# Editing an antibody Fv against an aspartyl protease

The site on this aspartyl protease posed a problem of mixed chemistry. Leucines that shun water lay among acidic side chains, arginines and exposed loop backbone, so an antibody had to cover greasy surface while finding partners for the polar groups it buried. All structures and binding effects described here were computed, and none was measured.

Target sequence: MGLLYIQGTVTGPTGEQDTLQFLLDTGVIYTVLPLETWRKIRLKPQRSICCRLSDGTVLARKVAECHIRVTQGNRSTPVVLGEQNDEALLGMVTLEELGMVMNILTRRIQPLRMIIA

Starting Fv: VH: DVQLQESGPSLVKPSQTLSLTCSVTGDSKSIRHISWIRKFPGNRLEYMGYVNYSGSTYYNPSLKSRISITRDTSKNQYYLDLNSVTTEDTATYYCANRSLAYWGQGTLVTVSA VL: DIVLTQSPATLSVTPGNSVSLSCRASQSVDDKLHWYQQKSHESPRLLIKAASFRNSGIPSRFSGSGSGTDFTLSINSVETEDFGMYFCQQGYSKNGTFGGGTKLEIK

A model of the two together, with the target as the first chain:
């Protein structure tokens, strides 16, 4: 997958918004918000998730729900609350929730069916 | 702040393996996708490949099976190996994050007898 | 492979004047074209992503436009710190091809 960006607007629980260029990354599960973004829209941690890396390292990440709007649609989605220097990444869960998938062969976003890779 | 720094030998003989390390320092644990890029004399840039968050790799077909990119996430280090080098592999080598927004300072590697 | 052709190869300009740098792709890359600056003795610096969006911290005198095969980087009122190399890169495919660069130098 190349360097593909999609513009999205995220909205927090009190109505604050931020508009970002999200790097599309089907290699990540949850969408990641930069620190300055989730602070601006007043997100607070709601839960933690643990990720096990291929070398056995376990990472804990804080997660919250926010609203995201992109050209193709909008909905509430779980996001990782990024730490310093985390980038805006659009992950697989958000793509599925928007009913979209990146077709690797055509490099096009298309409706998701029941098949996930 | 997050910093990337390349290290390794500045001189490599033809037919040997060029081995470089990219060290990632700072508080962020988000930088687990590292790309390698090189700049030849004459200012030509070439994207060499990456290792991503899951440990999967991509290698530019121009480098075929000569290239290997690996990592040690416990040390926050990423490694580039380029086999069977020639003088045409003389370049400044950079590591960078996925978006290419953060780059190391670069390290010049000269391949000569 | 997608080939990016940058023109001109060298552009001489007096500080204060404005310039435009061209990047042409051998096939459509939609808006997946990114611009970098590299000054002497420095690492590349991401300027513009996705054809027209300035990266964080990039001065507003830099702007990008285009889609498909033809892309332009514009620098309004060039400053002395702007001299150096400028590269375009396509993000459409994994091999991330770079253009050959345009050298911006003082006239």

Numbering runs sequentially along each chain rather than following an antibody scheme. Antibody residues carry the prefix VH or VL, and residues without one belong to the target. Each trial edited the template, meaning the best design so far.

Trial 1. Put simply, VH R32V + VH Y102T was predicted to leave the Fv sticking about as tightly as before. In CDR-H1, VH R32 had lain against L59, close to the like charge of R61, whereas valine touched N85 and neighboring VH I31 took over L59. In CDR-H3, threonine gave up the tyrosine's packing and hydrogen bond with N85. Relief from repulsion may have offset that loss, and the template stayed unchanged.

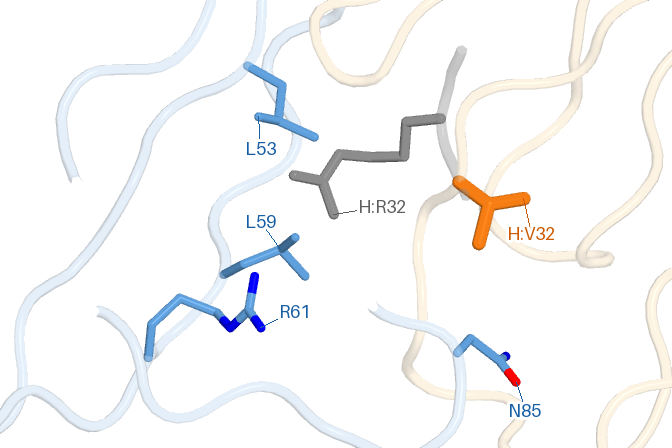
VH R32V with target L53, L59, R61 and N85, showing the old side chain in gray, the new one in orange and target residues in blue. Here and below, any dashes link polar atoms that lie close in one sampled model; the discussion ignores those that don't recur across predictions.

Trial 2. The VL F53W variant, modelled with the target, seemed much the same as a binder. The CDR-L2 phenylalanine had rested on Q21, and the larger indole reached Q7 as well. Covering more of this polar strand surface apparently added little, and the edit was not kept.

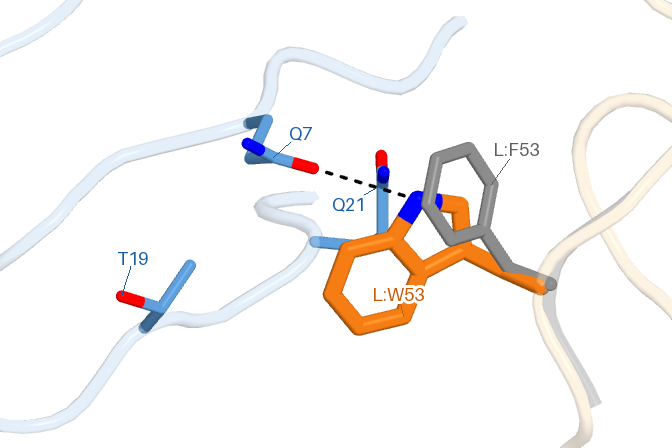
VL F53W beside target Q7, T19 and Q21.

Trial 3. VL D30E rendered the Fv stickier toward the target in the prediction. The CDR-L1 aspartate had made no lasting contact, while glutamate formed a salt bridge with R108. That charge pair probably explained the gain, with the extra methylene helping the carboxylate reach it in this template. The variant became the new template.

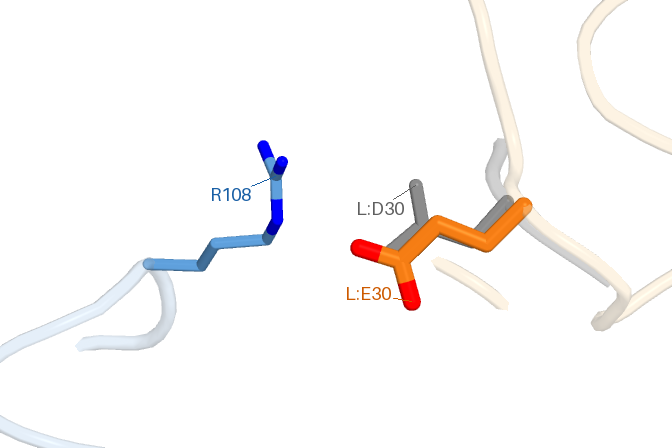
VL D30E with target R108.

Trial 4. Relative to the template, VH K29F greatly weakened the predicted association. The CDR-H1 lysine had packed against L59 and paired with E83. Phenylalanine lost that salt bridge and settled among V32, C51, L59, R61 and V80, while the Fv shifted and VH Y53 came off V28. Accommodating the ring probably cost more than its new packing returned.

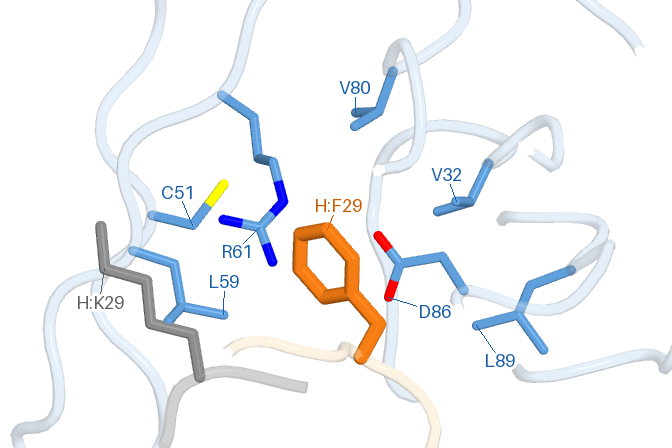
VH K29F with target V32, C51, L59, R61 and V80, the old binder laid onto the new pose.

Trial 5. VH S30N made the computed interaction weaker than the template's. This CDR-H1 serine had touched N85 and D86 and hydrogen bonded to D86. Asparagine kept the D86 contacts and added a bond to R61, but no longer touched N85. The contacts did not clearly explain the decline, though a small side chain may fit this loop better.

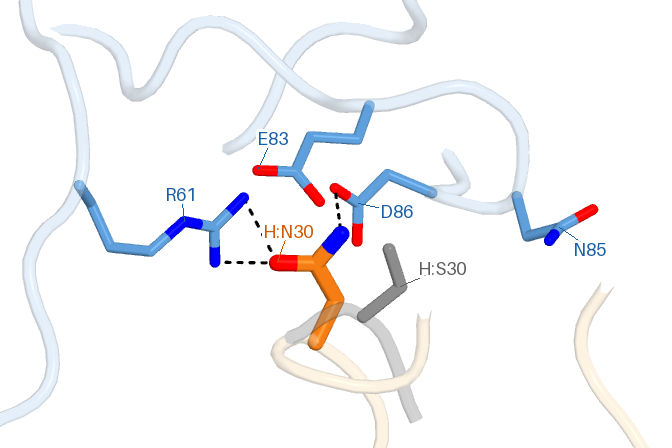
VH S30N among target R61, E83, N85 and D86.

Trial 6. The VH S30R + VL K32R variant was expected to bind far less avidly than the template. Replacing the serine beside N85 and D86, VH R30 formed salt bridges with E83 and D86 but also approached the positive R61. In CDR-L1, VL R32 left the lysine's place on L4 for R107, bonding to its backbone. The pose shifted and VH Y53 lost V28. Either arginine could have caused the disruption, which the new salt bridges did not make up for.

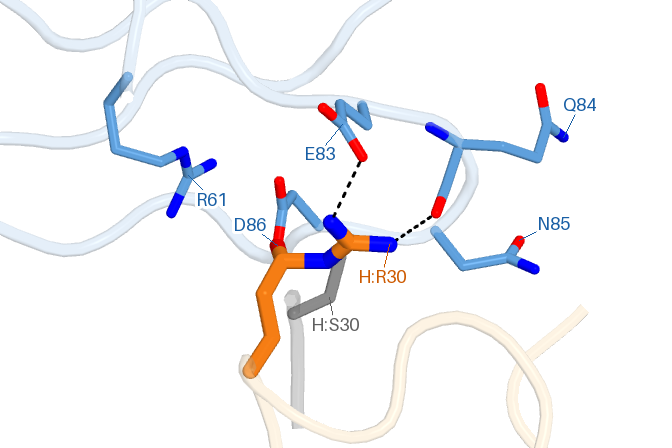
VH S30R with target R61, E83, N85 and D86.

Trial 7. In short, VH R98V + VL K94L was predicted to loosen the Fv's grip. VH R98 in CDR-H3 had paired with D25, hydrogen bonded to the backbone of G2 and L24, and lain against L23. Valine retained only the L23 contact. In CDR-L3, leucine touched M1 just as lysine had. Losing the arginine's polar network was the likelier cause, although the edits were not tested separately.

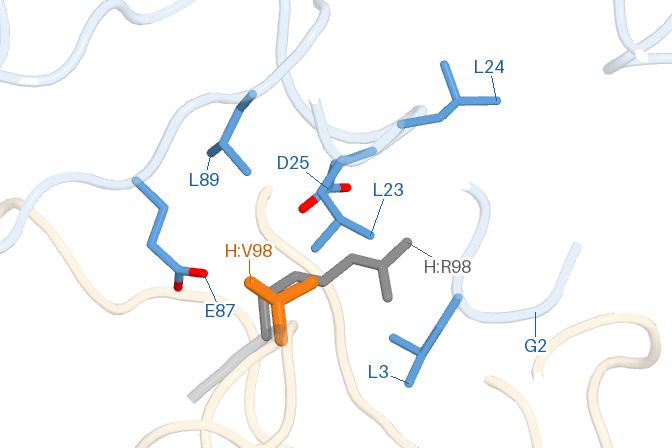
VH R98V with target G2, L23, L24 and D25.

Trial 8. Modelled in the complex, VH N97R appeared to be a weaker binder. The CDR-H3 asparagine had hydrogen bonded to E87. Arginine bonded to the backbone of N85 instead, and VH V2, VH S30 and VH R32 all lost contacts. Despite a charge suited to this acidic loop, it seemed a poor substitute for the compact amide.

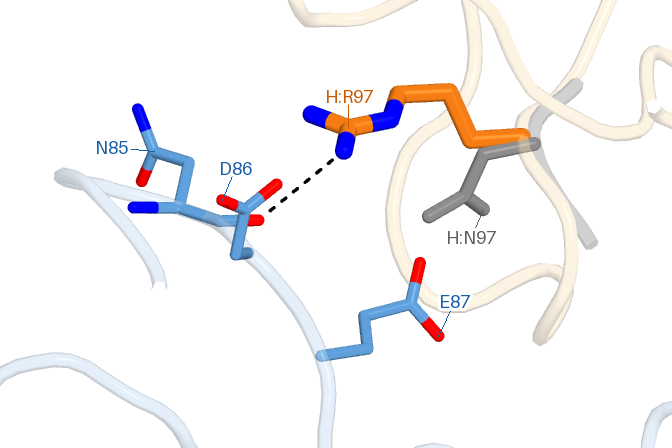
VH N97R beside target N85, D86 and E87.

Trial 9. VH N97G rendered the Fv far less sticky in the prediction. With the side chain that had bonded to E87 removed, no reliable placement on the target emerged, so new contacts could not be read. Glycine may also have made CDR-H3 too flexible. Both replacements suggested that asparagine helped position this loop.

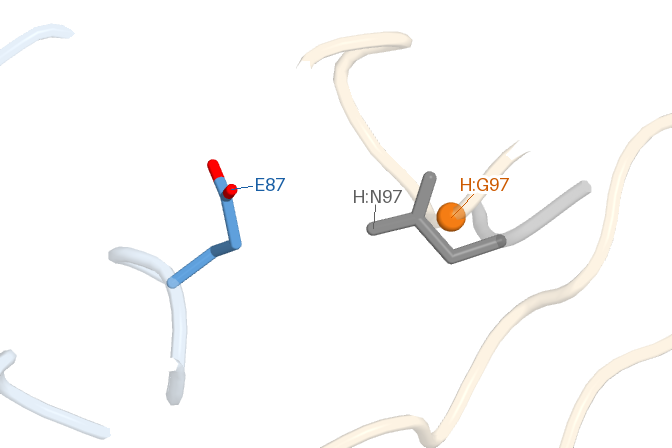
VH N97G with target E87.

Trial 10. Compared with the template, VL K32N + VL S93T strengthened the modelled association. Local contacts hardly changed: asparagine sat on L4 as lysine had, and the CDR-L3 threonine, like serine, only grazed G2. Farther away, VH I31 gained packing on L53 and VH S54 formed backbone hydrogen bonds with target S54, while VH S30 lost its bond to D86 and VH R32 left L59. The Fv may have seated better overall, but neither edit could be credited alone. Both were carried into the new template.

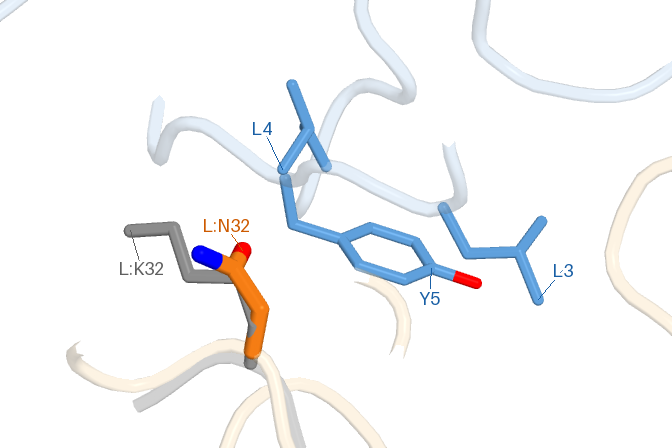
VL K32N with target L3, L4 and Y5.

Trial 11. VH L100F made the predicted interaction weaker than that of the updated template. Both side chains at this CDR-H3 position packed against L3, so the ring found no new partner. Elsewhere, VH I31 lost L53 and the framework residue VH R71 lost its salt bridge with D55. The added bulk may have nudged VH out of place.

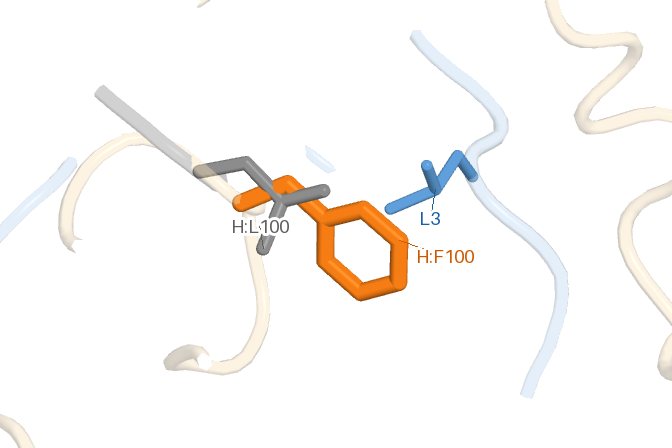
VH L100F against target L3.

Trial 12. The VH Y50P + VL G91N variant was predicted to bind much less avidly than the template. VH Y50 in CDR-H2 had only brushed M1, while VL G91 in CDR-L3 had made a backbone-to-backbone hydrogen bond with L3. The variant gave no dependable pose. Proline could have distorted its strand, or asparagine could have crowded the close approach to L3.

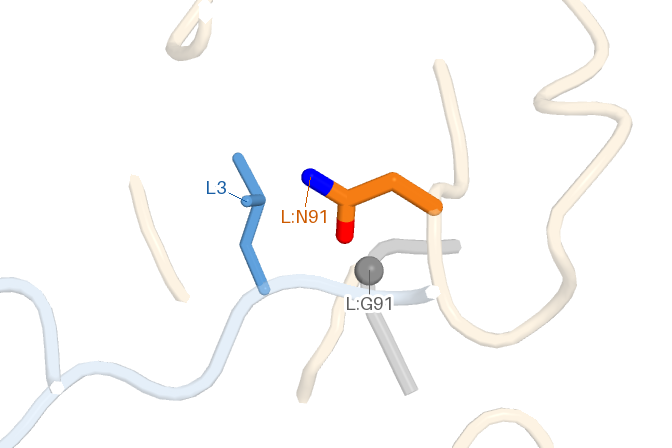
VL G91N with target L3.

Trial 13. Simply put, VH G55Y was expected to make the Fv stick less tightly. Tyrosine made scarcely more contact with S54 than the CDR-H2 glycine had. Meanwhile, the backbone pairing between VH S54 and target S54 disappeared, as did VH I31's contact with L53 and VH R71's salt bridge. Glycine probably allowed a loop shape that tyrosine disfavored.

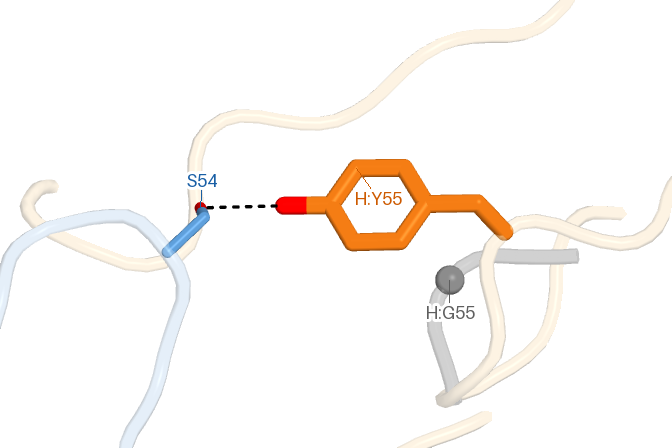
VH G55Y near target S54.

Trial 14. In complex with the target, the modelled VH N52F + VL N32Q variant looked like a weaker binder. Locally, both edits added something. The CDR-H2 phenylalanine packed on G27, which asparagine had only skimmed, and glutamine kept L4 while bonding to the backbone of Y5. However, the VH S54 backbone pairing, VH I31's contact with L53 and VH R98's bond to L24 were lost. Those losses may have outweighed the gains, with either edit responsible.

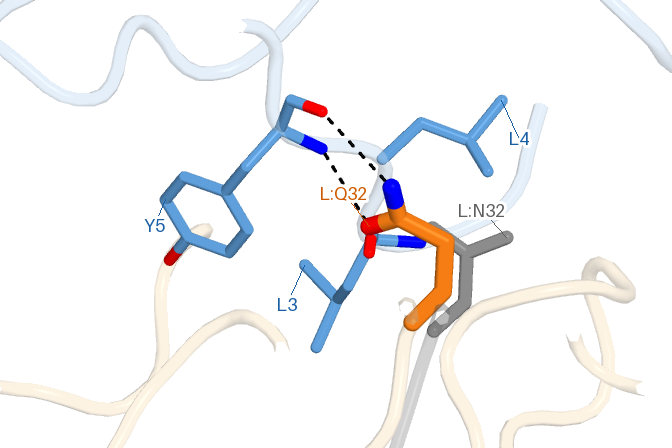
VL N32Q with target L3, L4 and Y5.

Trial 15. VL Q89W rendered the Fv much less sticky in the computed complex. The CDR-L3 glutamine had been at the edge of contact with L3, and tryptophan packed against it directly. But the pose moved, taking VH I31 off L53 and VH Y53 off V28 and breaking the VH S54 backbone pairing. The space around L3 seemed too tight for an indole.

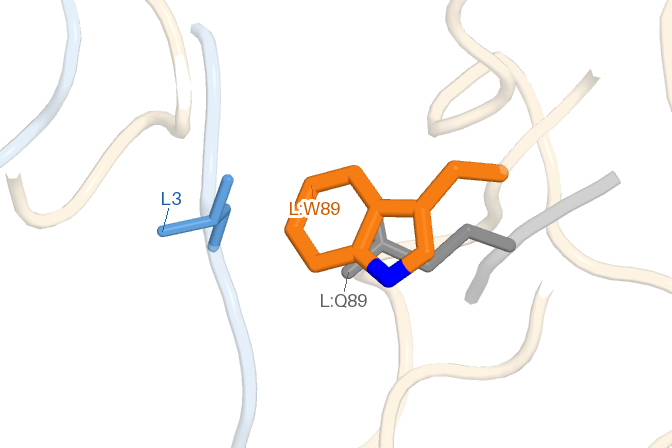
VL Q89W against target L3.

Trial 16. Relative to the template, VL E30D + VL F53H left the predicted association essentially unaltered. Aspartate now made the same salt bridge with R108 as glutamate, suggesting that the longer acid was not essential in this setting. Histidine kept the phenylalanine's packing on Q21 and added a hydrogen bond to it. With no clear gain, the template was retained.

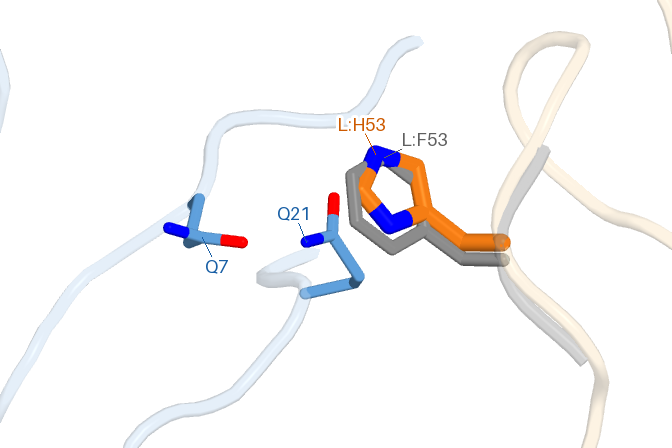
VL F53H beside target Q7 and Q21.

Trial 17. VH R98G + VL F53P made the computed interaction far weaker than the template's. Glycine surrendered the arginine's salt bridge with D25, its packing on L23 and its hydrogen bonds with G2, L24 and E87. A new bond from VH H33 to D25 evidently did not compensate. Proline still touched Q21, as phenylalanine had, but may have strained CDR-L2. As in trial 7, suspicion fell on the missing arginine, though a second edit again left doubt.

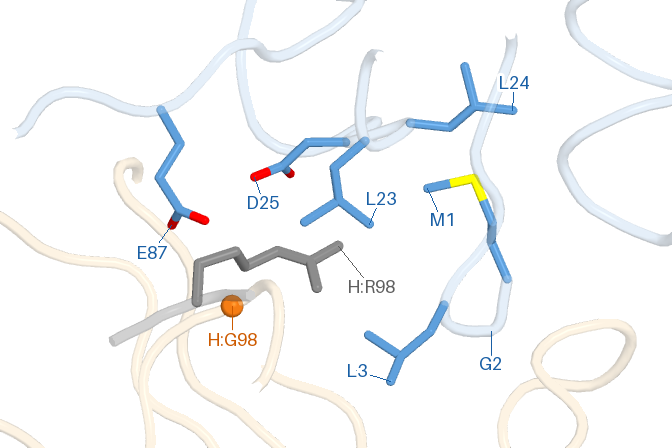
VH R98G with target G2, L23, L24, D25 and E87.

The best design overall came from trial 10 and carried VL D30E + VL K32N + VL S93T. It was predicted to bind far better than the starting Fv, with moderate confidence in the modelled interface.

Final Fv: VH: DVQLQESGPSLVKPSQTLSLTCSVTGDSKSIRHISWIRKFPGNRLEYMGYVNYSGSTYYNPSLKSRISITRDTSKNQYYLDLNSVTTEDTATYYCANRSLAYWGQGTLVTVSA VL: DIVLTQSPATLSVTPGNSVSLSCRASQSVEDNLHWYQQKSHESPRLLIKAASFRNSGIPSRFSGSGSGTDFTLSINSVETEDFGMYFCQQGYTKNGTFGGGTKLEIK

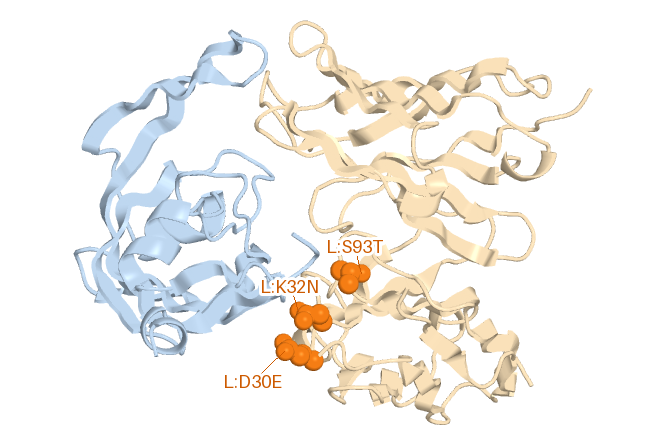
The final complex, with the target in pale blue, the binder in pale orange and side chains that differ from the start as orange spheres.

The predictions favored a binder that embraced the target's N-terminal segment closely. L3 was held by VH L100, VL H34 and the backbone of VL G91, with leucine preferred to phenylalanine at VH position 100. Beside it, the best design placed the neutral VL N32 on L4 and covered Y5 with VL H34, VL K49 and VL A50. VL position 53 was more forgiving, with several aromatic rings appearing acceptable against Q21.

For the charged groups, the models favored arginine at VH position 98, facing D25 and nearby backbone, and an acid at VL position 30, facing R108. Near the E87 loop they preferred asparagine at VH position 97 and serine at VH position 30, while VH S99 bonded to E87 itself. Lysine did better than phenylalanine at VH position 29, and glycine better than tyrosine at VH position 55.

Above all, the predictions argued against adding bulk around L3 or in CDR-H1 and CDR-H2. Larger side chains often gained local contacts while the Fv lost others, such as VH I31 on L53, VH Y53 on V28, VH R71 with D55 or the backbone pairing at S54. The favored design kept all of these together.